# Nanobody replacements at a sigma factor interface

The target was a sigma-70 family RNA polymerase sigma factor from *Cryobacterium*.

Target sequence: MVTPLTGVSDQQKLMRSMASGSQAAFGLIYDQLSVPTFAICNHYLKSPAAVDEAMCGLWLYVWRNAAMLSGLGGSPWSIIIGTAERHAAYHAQTERLAREADISVVARR

Starting nanobody, numbered sequentially along the chain: EVQLLESGGGEVQPGGSLRLSCAASGFIFFMSGMSWYRQAPGKQREWVSTISPFGGTYYAESVKGRFTISRDNAKNTLYLQMSSLRAEDTAVYYCAKLYFFSRNPSSPESVSYWGQGTLVTVKP

A model of the two together, with the target as the first chain:
């Protein structure tokens, strides 16, 4: 007996509920995805403050864009996980580039 | 910048009631776990109550049945309704914002930002 995609239909229902403003739906989605999204952020970022900032930014993005995300097709959980990866990598790259620019400015002086 | 501003403290008779408020800004309030802590003179700061972004509420054993934590996400405000107050409840009460991912809501290591505190005095 295989039950593939049973979770995807429920995932899409929760996403639509969140898109219409349900904070309870947000909570259910967060309960299922907080651990894997935290693990992703923690992989790319080294301090608890940076990880917290990235987690807050990711989940604010998910909250604000739930309608768009629910319309993309496929698994919303997979989409959110992919978003977490890109978000965390961007945060890590941005901090590195800002540090390198500061070093270049100092060196020229 | 995170800001937490407590109010509602004051003097009260034993058995009385007070409601504390904490006005929050500088972060996404509805996505954050929030707590109340207190510190009596000469004692360590102790956890009182936590409310999760998802509605779960948690209480220290010493306040269960007497205190109720709540939040108004539209007003970005955290509340603590205190009733049946006793002399042992005299303390400075602190509003606290938790880290967004926190698995131990009763631990001060989960607190990312502290308010300034409001004094509650229960008269003898």
């Amino acid at each position: 007996m295989v039950t593939p995609l049973t979770g995807v239909s429920d995932q899409q229902k929760l996403m639509r509920s969140m898109a219409s403003g349900s904070q309870a739906a947000f909570g259910l989605i967060y309960d299922q995805l907080s651990v894997p999204t935290f693990a992703i952020c923690n992989h790319y970022l080294k301090s608890p403050a940076a990880v917290d900032e990235a987690m807050c930014g990711l989940w604010l993005y998910v909250w604000r864009n739930a309608a768009m995300l629910s319309g993309l097709g496929g698994s919303p959980w997979s989409i959110i996980i992919g978003t977490a990866e890109r978000h965390a990598a961007y945060h890590a790259q941005t901090e590195r580039l800002a540090r390198e620019a500061d070093i270049s400015v100092v060196a020229r002086r | 910048e995170v800001q937490l501003l407590e109010s509602g403290g004051g003097e009260v008779q034993p058995g009385g009631s007070l409601r504390l408020s904490c006005a929050a800004s500088g972060f996404i309030f509805f996505m954050s776990g929030m707590s109340w802590y207190r510190q009596a003179p000469g004692k360590q700061r102790e956890w009182v109550s936590t409310i999760s972004p998802f509605g779960g509420t948690y209480y220290a054993e010493s306040v269960k049945g007497r205190f109720t934590i709540s939040r108004d996400n539209a007003k970005n405000t955290l509340y603590l309704q205190m009733s049946s107050l006793r002399a042992e409840d005299t303390a400075v009460y602190y509003c606290a914002k938790l880290y967004f991912f926190s698995r131990n809501p009763s631990s001060p290591e989960s607190v990312s930002y502290w308010g300034q505190g409001t004094l509650v005095t229960v008269k003898p």

All structures and binding effects were computed from modelled interfaces, not measured.

## CDR1 and CDR3 along the target helices

Ile28→Phe, in the nanobody's CDR1, left computed binding essentially unchanged. Both side chains rested against target Leu60, and the larger ring found no additional partner. The starting design remained the current lead.

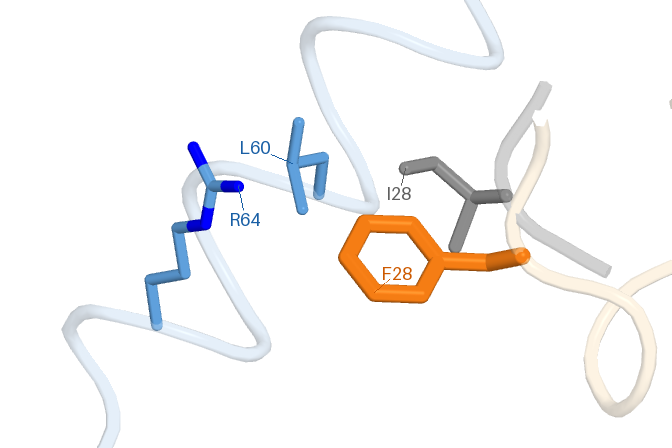
Ile28→Phe near target Leu60 and Arg64, with the old side chain gray, the new one orange and target residues blue. These views use one predicted model apiece and draw its polar contacts as dashes; a bond that most other predictions lack is treated as absent in the text.

The mutant Phe30→Met + Tyr99→Ser + Arg103→Lys scored about level with the current lead and was not kept. Met30 retained target Trp63 but lost Gln23 and Phe26, Ser99 only grazed target Asp52, and Lys103 had no stable partner. The contacts did not explain why this sparser interface cost so little.

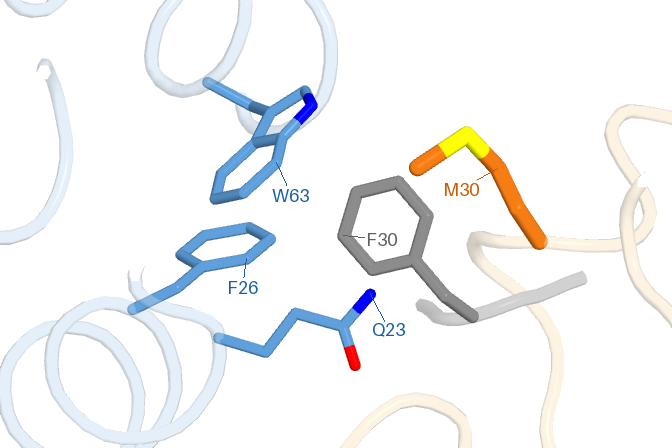
Phe30→Met with target Gln23, Phe26 and Trp63.

Tyr99→Arg + Phe100→Arg + Arg103→Gly gave a predicted loss. The mutant could not be placed reliably on the target, so its contacts were unknown. Phe100 had occupied a largely hydrophobic patch formed by target Tyr30, Met55, Cys56 and Trp59. A charged arginine would probably suit it poorly, although that replacement was not isolated.

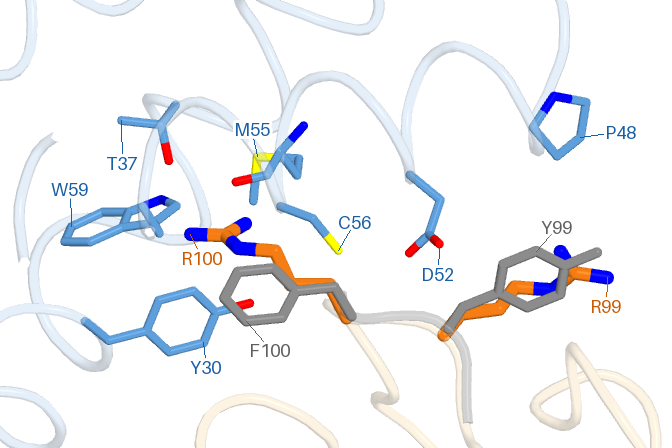
Phe100→Arg and Tyr99→Arg, laid onto the earlier design's pose, with target Tyr30, Asp52, Met55 and Trp59.

Ser32→Thr + Tyr99→Arg + Phe100→Met was predicted to bind more tightly and became the current lead. Met100 kept the ring's packing partners and the backbone hydrogen bonds to target Tyr30 and Asp52, and also reached target Phe26. Arg99 lay against Asp52 as tyrosine had, while position 32 stayed out of steady contact. Flexible methionine may have fitted the patch better, but this mutant alone could not assign the credit.

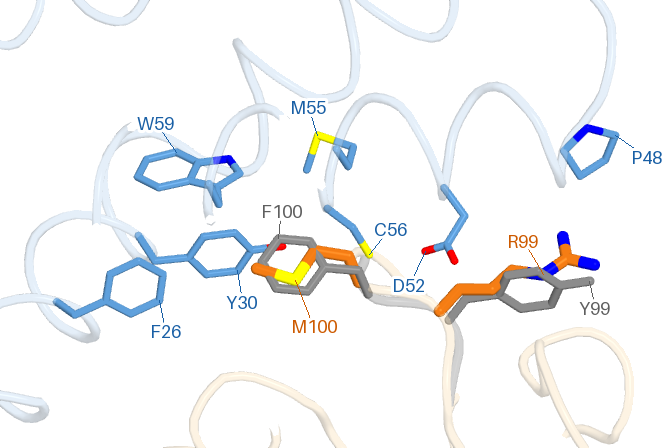
Phe100→Met and Tyr99→Arg with target Phe26, Tyr30, Asp52 and Trp59.

With the single reversion Met100→Phe, computed binding went down. The backbone hydrogen bonds survived, but the ring missed target Phe26, and binder Arg99 came away from target Asp52. Methionine was therefore favored at position 100 in its own right.

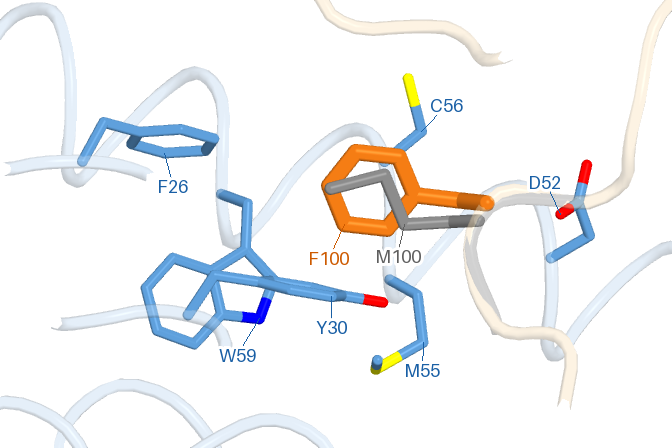
Met100→Phe with target Phe26, Tyr30, Asp52 and Trp59.

Met31→Ile + Pro53→Lys + Met100→Phe scored below the current lead. Ile31 added contact with target Tyr30 and Lys53 formed a salt bridge with target Asp31, but position 100 lost target Phe26, Trp59 and the backbone hydrogen bond to Tyr30. Given the preceding mutant, Phe100 probably contributed to the loss.

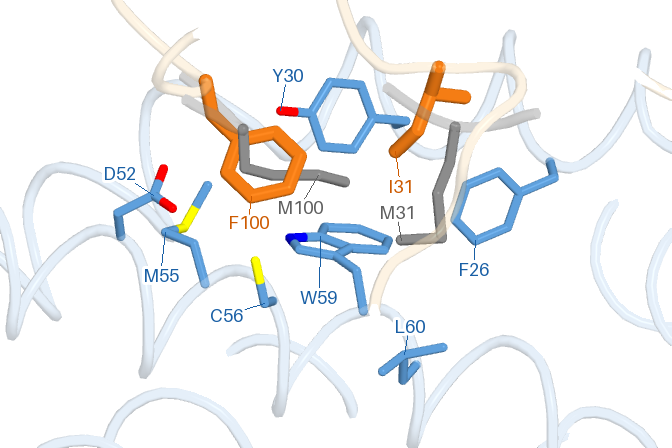
Met100→Phe and Met31→Ile with target Phe26, Tyr30, Met55 and Trp59.

Ile28→Tyr produced a predicted gain and was carried forward. Tyrosine kept the contact with target Leu60 and added a hydrogen bond to target Arg64. Elsewhere, binder Met31 reached target Trp63, while binder Lys97 lost its salt bridge to target Asp52. Because phenylalanine had made no difference at position 28, the hydroxyl was the likely source of the gain.

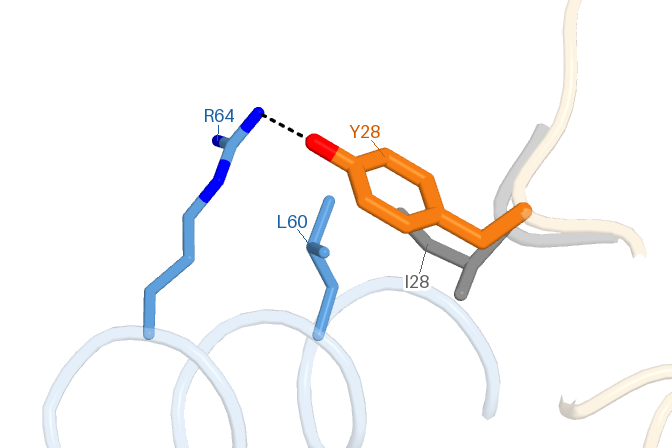
Ile28→Tyr with target Leu60 and Arg64.

In the Tyr28 background, Met100→Phe made predicted affinity much lower. The ring preserved the backbone hydrogen bonds but did not reach target Phe26, and binder Met31 lost target Trp63. A rigid ring in CDR3 may thus have disturbed the seating of CDR1 as well.

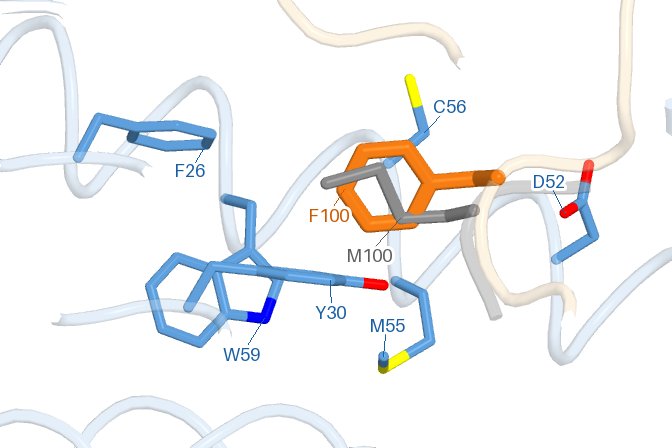
Met100→Phe with target Phe26, Tyr30, Met55 and Trp59.

The Met31→Ile mutant was predicted to bind more weakly. Isoleucine still touched target Phe26 but no longer met Trp63. The shorter, β-branched side chain apparently could not span these aromatic residues as methionine did.

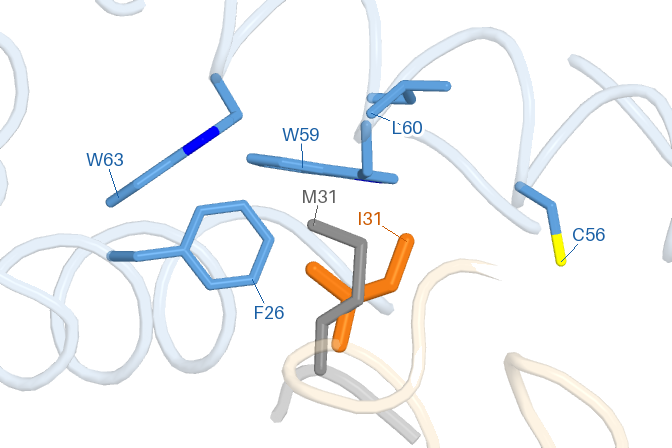
Met31→Ile with target Phe26, Leu60 and Trp63.

Gly26→Phe in the binder's CDR1 brought no clear predicted change and was not retained. Neither residue engaged the target steadily. Other contacts shifted in both directions: binder Lys97 regained its salt bridge to target Asp52, for example, while binder Met31 lost target Trp63.

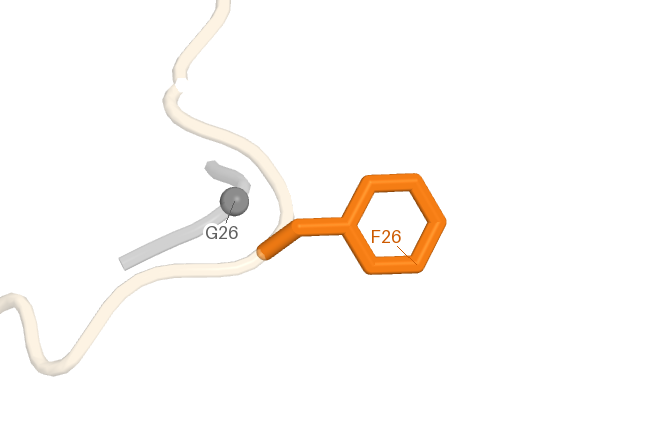
Binder Gly26→Phe, with no target residue close enough to be drawn.

## CDR3 and CDR2 around target Tyr30

Computed binding went down with Phe101→Gly in CDR3. The ring had covered target Ser34, Val35 and Phe38, and removing that packing probably caused the loss. Gly101 made a backbone hydrogen bond to target Tyr30, but binder Met100 lost its own bond to that residue.

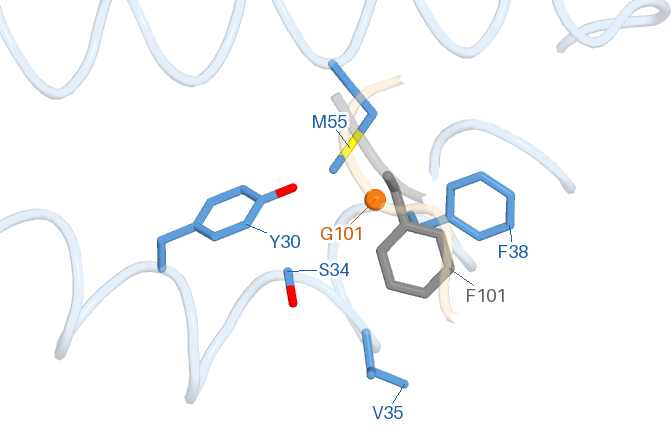
Phe101→Gly with target Tyr30, Ser34, Val35 and Phe38.

Pro53→Lys alone, in CDR2, scored above the current lead and was carried forward. Proline had made no lasting contact, whereas lysine lay against target Tyr30, plausibly because its long aliphatic stem suited the aromatic ring. The salt bridge to target Asp31 seen earlier was absent, so the gain did not appear to require it. In that earlier triple mutant, the other replacements had probably masked the benefit.

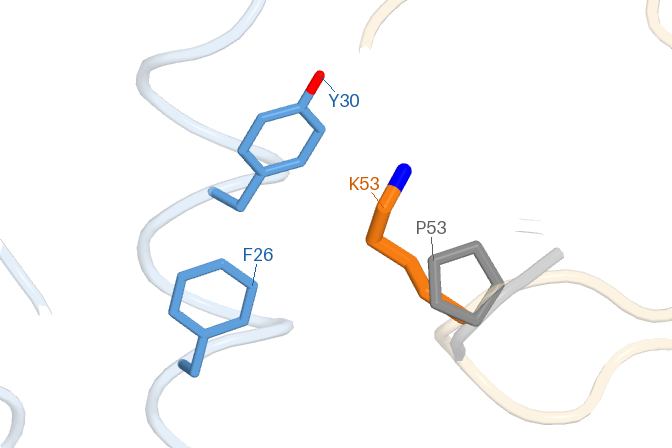
Pro53→Lys with target Phe26 and Tyr30.

## CDR1 near target Trp63, and the far end of CDR3

Phe30→His caused a large predicted loss. Phenylalanine had nestled among target Gln23, Phe26 and Trp63, while histidine only brushed Trp63, and binder Met31 lost target Leu60. Since methionine had been tolerated here in an earlier combination, histidine's polarity was a likelier cause than the loss of the phenyl ring itself.

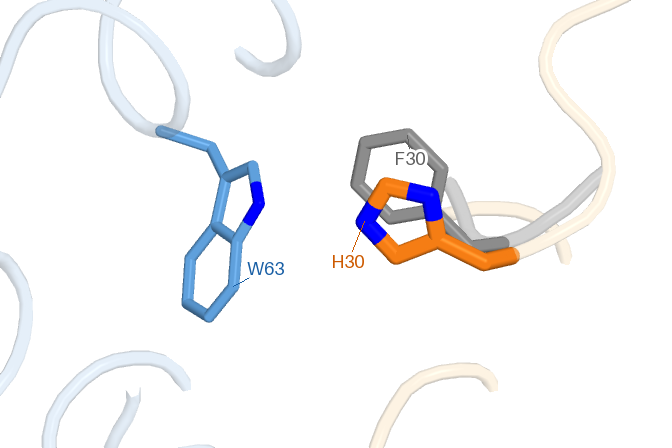
Phe30→His with target Trp63, the old binder laid onto the new pose.

Predicted affinity was far lower for Tyr28→Ile + Met31→Ile + Asn104→Ser. Position 28 lost its hydrogen bond to target Arg64, and position 31 exchanged target Leu60 and Trp63 for Tyr30. Position 104 had no steady partner before or after. New salt bridges from binder Lys53 and Lys97 to target Asp31 and Asp52 did not compensate. The result agreed with the earlier single comparisons at positions 28 and 31.

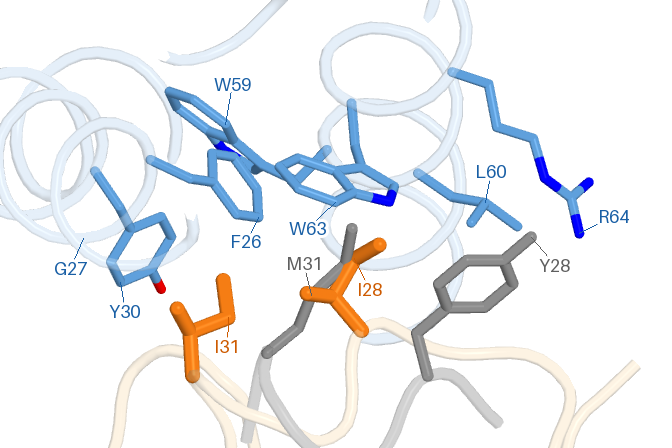
Tyr28→Ile and Met31→Ile with target Phe26, Leu60, Trp63 and Arg64.

Ser112→Arg, late in CDR3, scored about the same as the current lead and was not adopted. Serine had scarcely reached target Asp52, whereas arginine formed salt bridges with Asp52 and Glu53. The cost of desolvating the charges and ordering a long side chain may have cancelled the attraction.

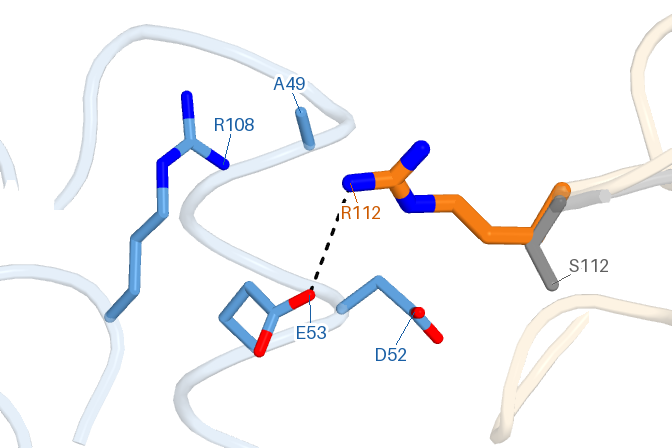
Ser112→Arg with target Ala49, Asp52, Glu53 and Arg108.

With Tyr28→Asn, computed binding went down sharply. Tyrosine had packed against target Leu60 and Trp63 while bonding to Arg64, but asparagine only skimmed Cys56 and Leu60. Binder Phe30 and Met31 also lost contacts. A polar group apparently was not enough without the ring's reach and packing surface.

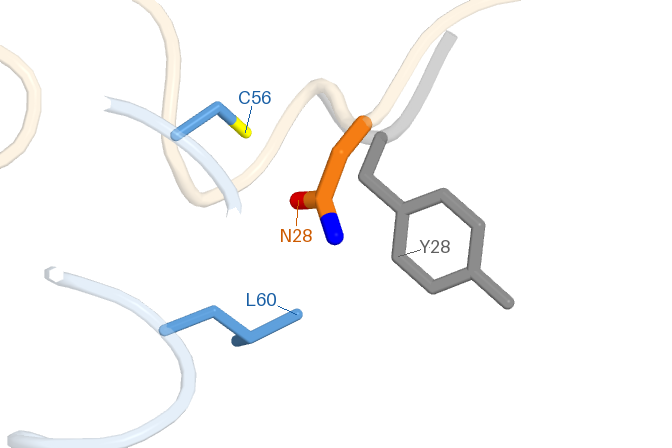
Tyr28→Asn with target Cys56 and Leu60, the old binder laid onto the new pose.

## The patch around target Met55 and Trp59

Met31→Val + Phe54→Tyr + Met100→Trp scored far below the current lead. No dependable binding pose emerged, so contacts could not explain the result. Shortening position 31 and enlarging position 100 both resembled earlier unfavorable replacements. The effect of changing Phe54, which had rested on target Gly27 and Asp31, could not be separated from theirs.

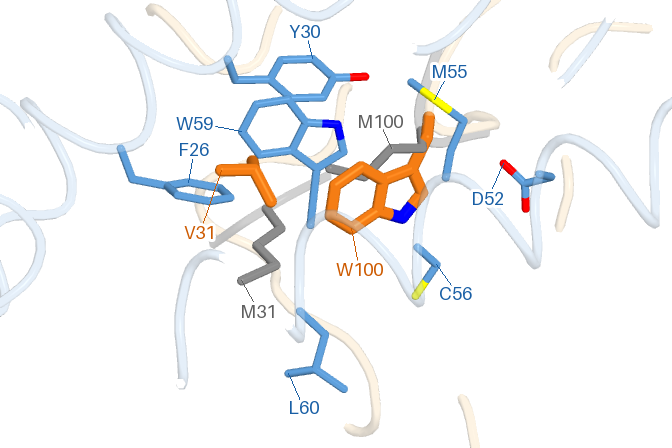
Met100→Trp and Met31→Val with target Phe26, Tyr30, Met55 and Trp59.

The Met100→Tyr mutant was predicted to bind much more weakly. Tyrosine kept only the packing against target Cys56 and the backbone hydrogen bond to Asp52, losing Tyr30, Met55 and Trp59. Its bulk and polar hydroxyl probably both fitted this patch poorly.

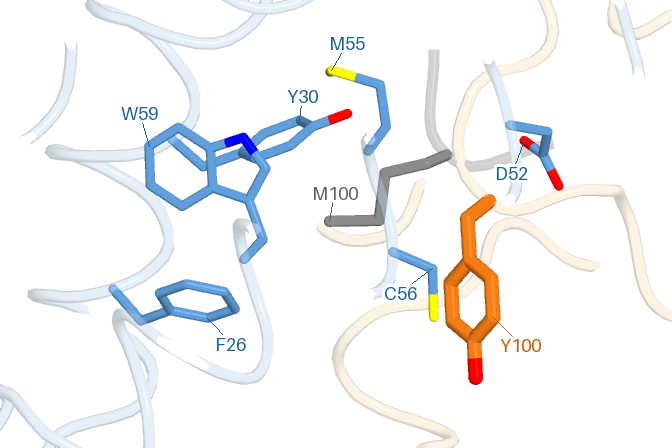
Met100→Tyr with target Tyr30, Asp52, Met55, Cys56 and Trp59.

Met100→Phe, now in the presence of Lys53, gave a large predicted loss. The ring touched the same target residues as methionine, but the backbone hydrogen bond to target Tyr30 disappeared, and binder Met31 lost target Trp63. Met100 no longer contacted target Phe26 in the current lead, so its shape and flexibility seemed a better explanation of its consistent advantage than any single contact.

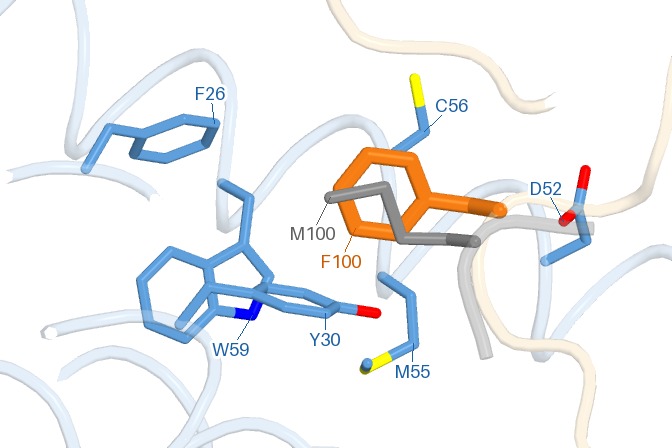
Met100→Phe with target Tyr30, Asp52, Met55 and Trp59.

## The interface as a whole

The best design carried Ile28→Tyr + Ser32→Thr + Pro53→Lys + Tyr99→Arg + Phe100→Met. It scored far above the starting nanobody, and its interface was predicted with moderate confidence.

Final sequence: EVQLLESGGGEVQPGGSLRLSCAASGFYFFMTGMSWYRQAPGKQREWVSTISKFGGTYYAESVKGRFTISRDNAKNTLYLQMSSLRAEDTAVYYCAKLRMFSRNPSSPESVSYWGQGTLVTVKP

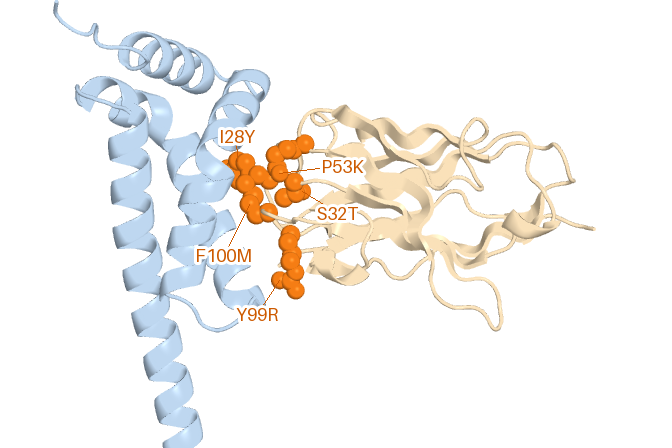
The final complex, with the target pale blue, the binder pale orange and side chains that differ from the start as orange spheres.

The predictions favored a binder that covered the target's helices with well-fitted hydrophobic side chains. In CDR3, this meant flexible methionine at position 100, against target Tyr30, Met55, Cys56 and Trp59, and phenylalanine at 101, over target Val35 and Phe38. In CDR1, they favored tyrosine at 28 to pack against target Leu60 and bond to Arg64, a nonpolar residue such as phenylalanine at 30, and methionine at 31 to span target Phe26 and Trp63. Lysine at 53 added useful CDR2 contact with target Tyr30. The individual value of binder Thr32 and Arg99 was not established.

The predictions argued against aromatic rings at binder position 100, isoleucine at 31, histidine at 30, asparagine at 28 and glycine at 101. Added salt bridges at 112 and extra bulk at 26 brought no clear predicted gain.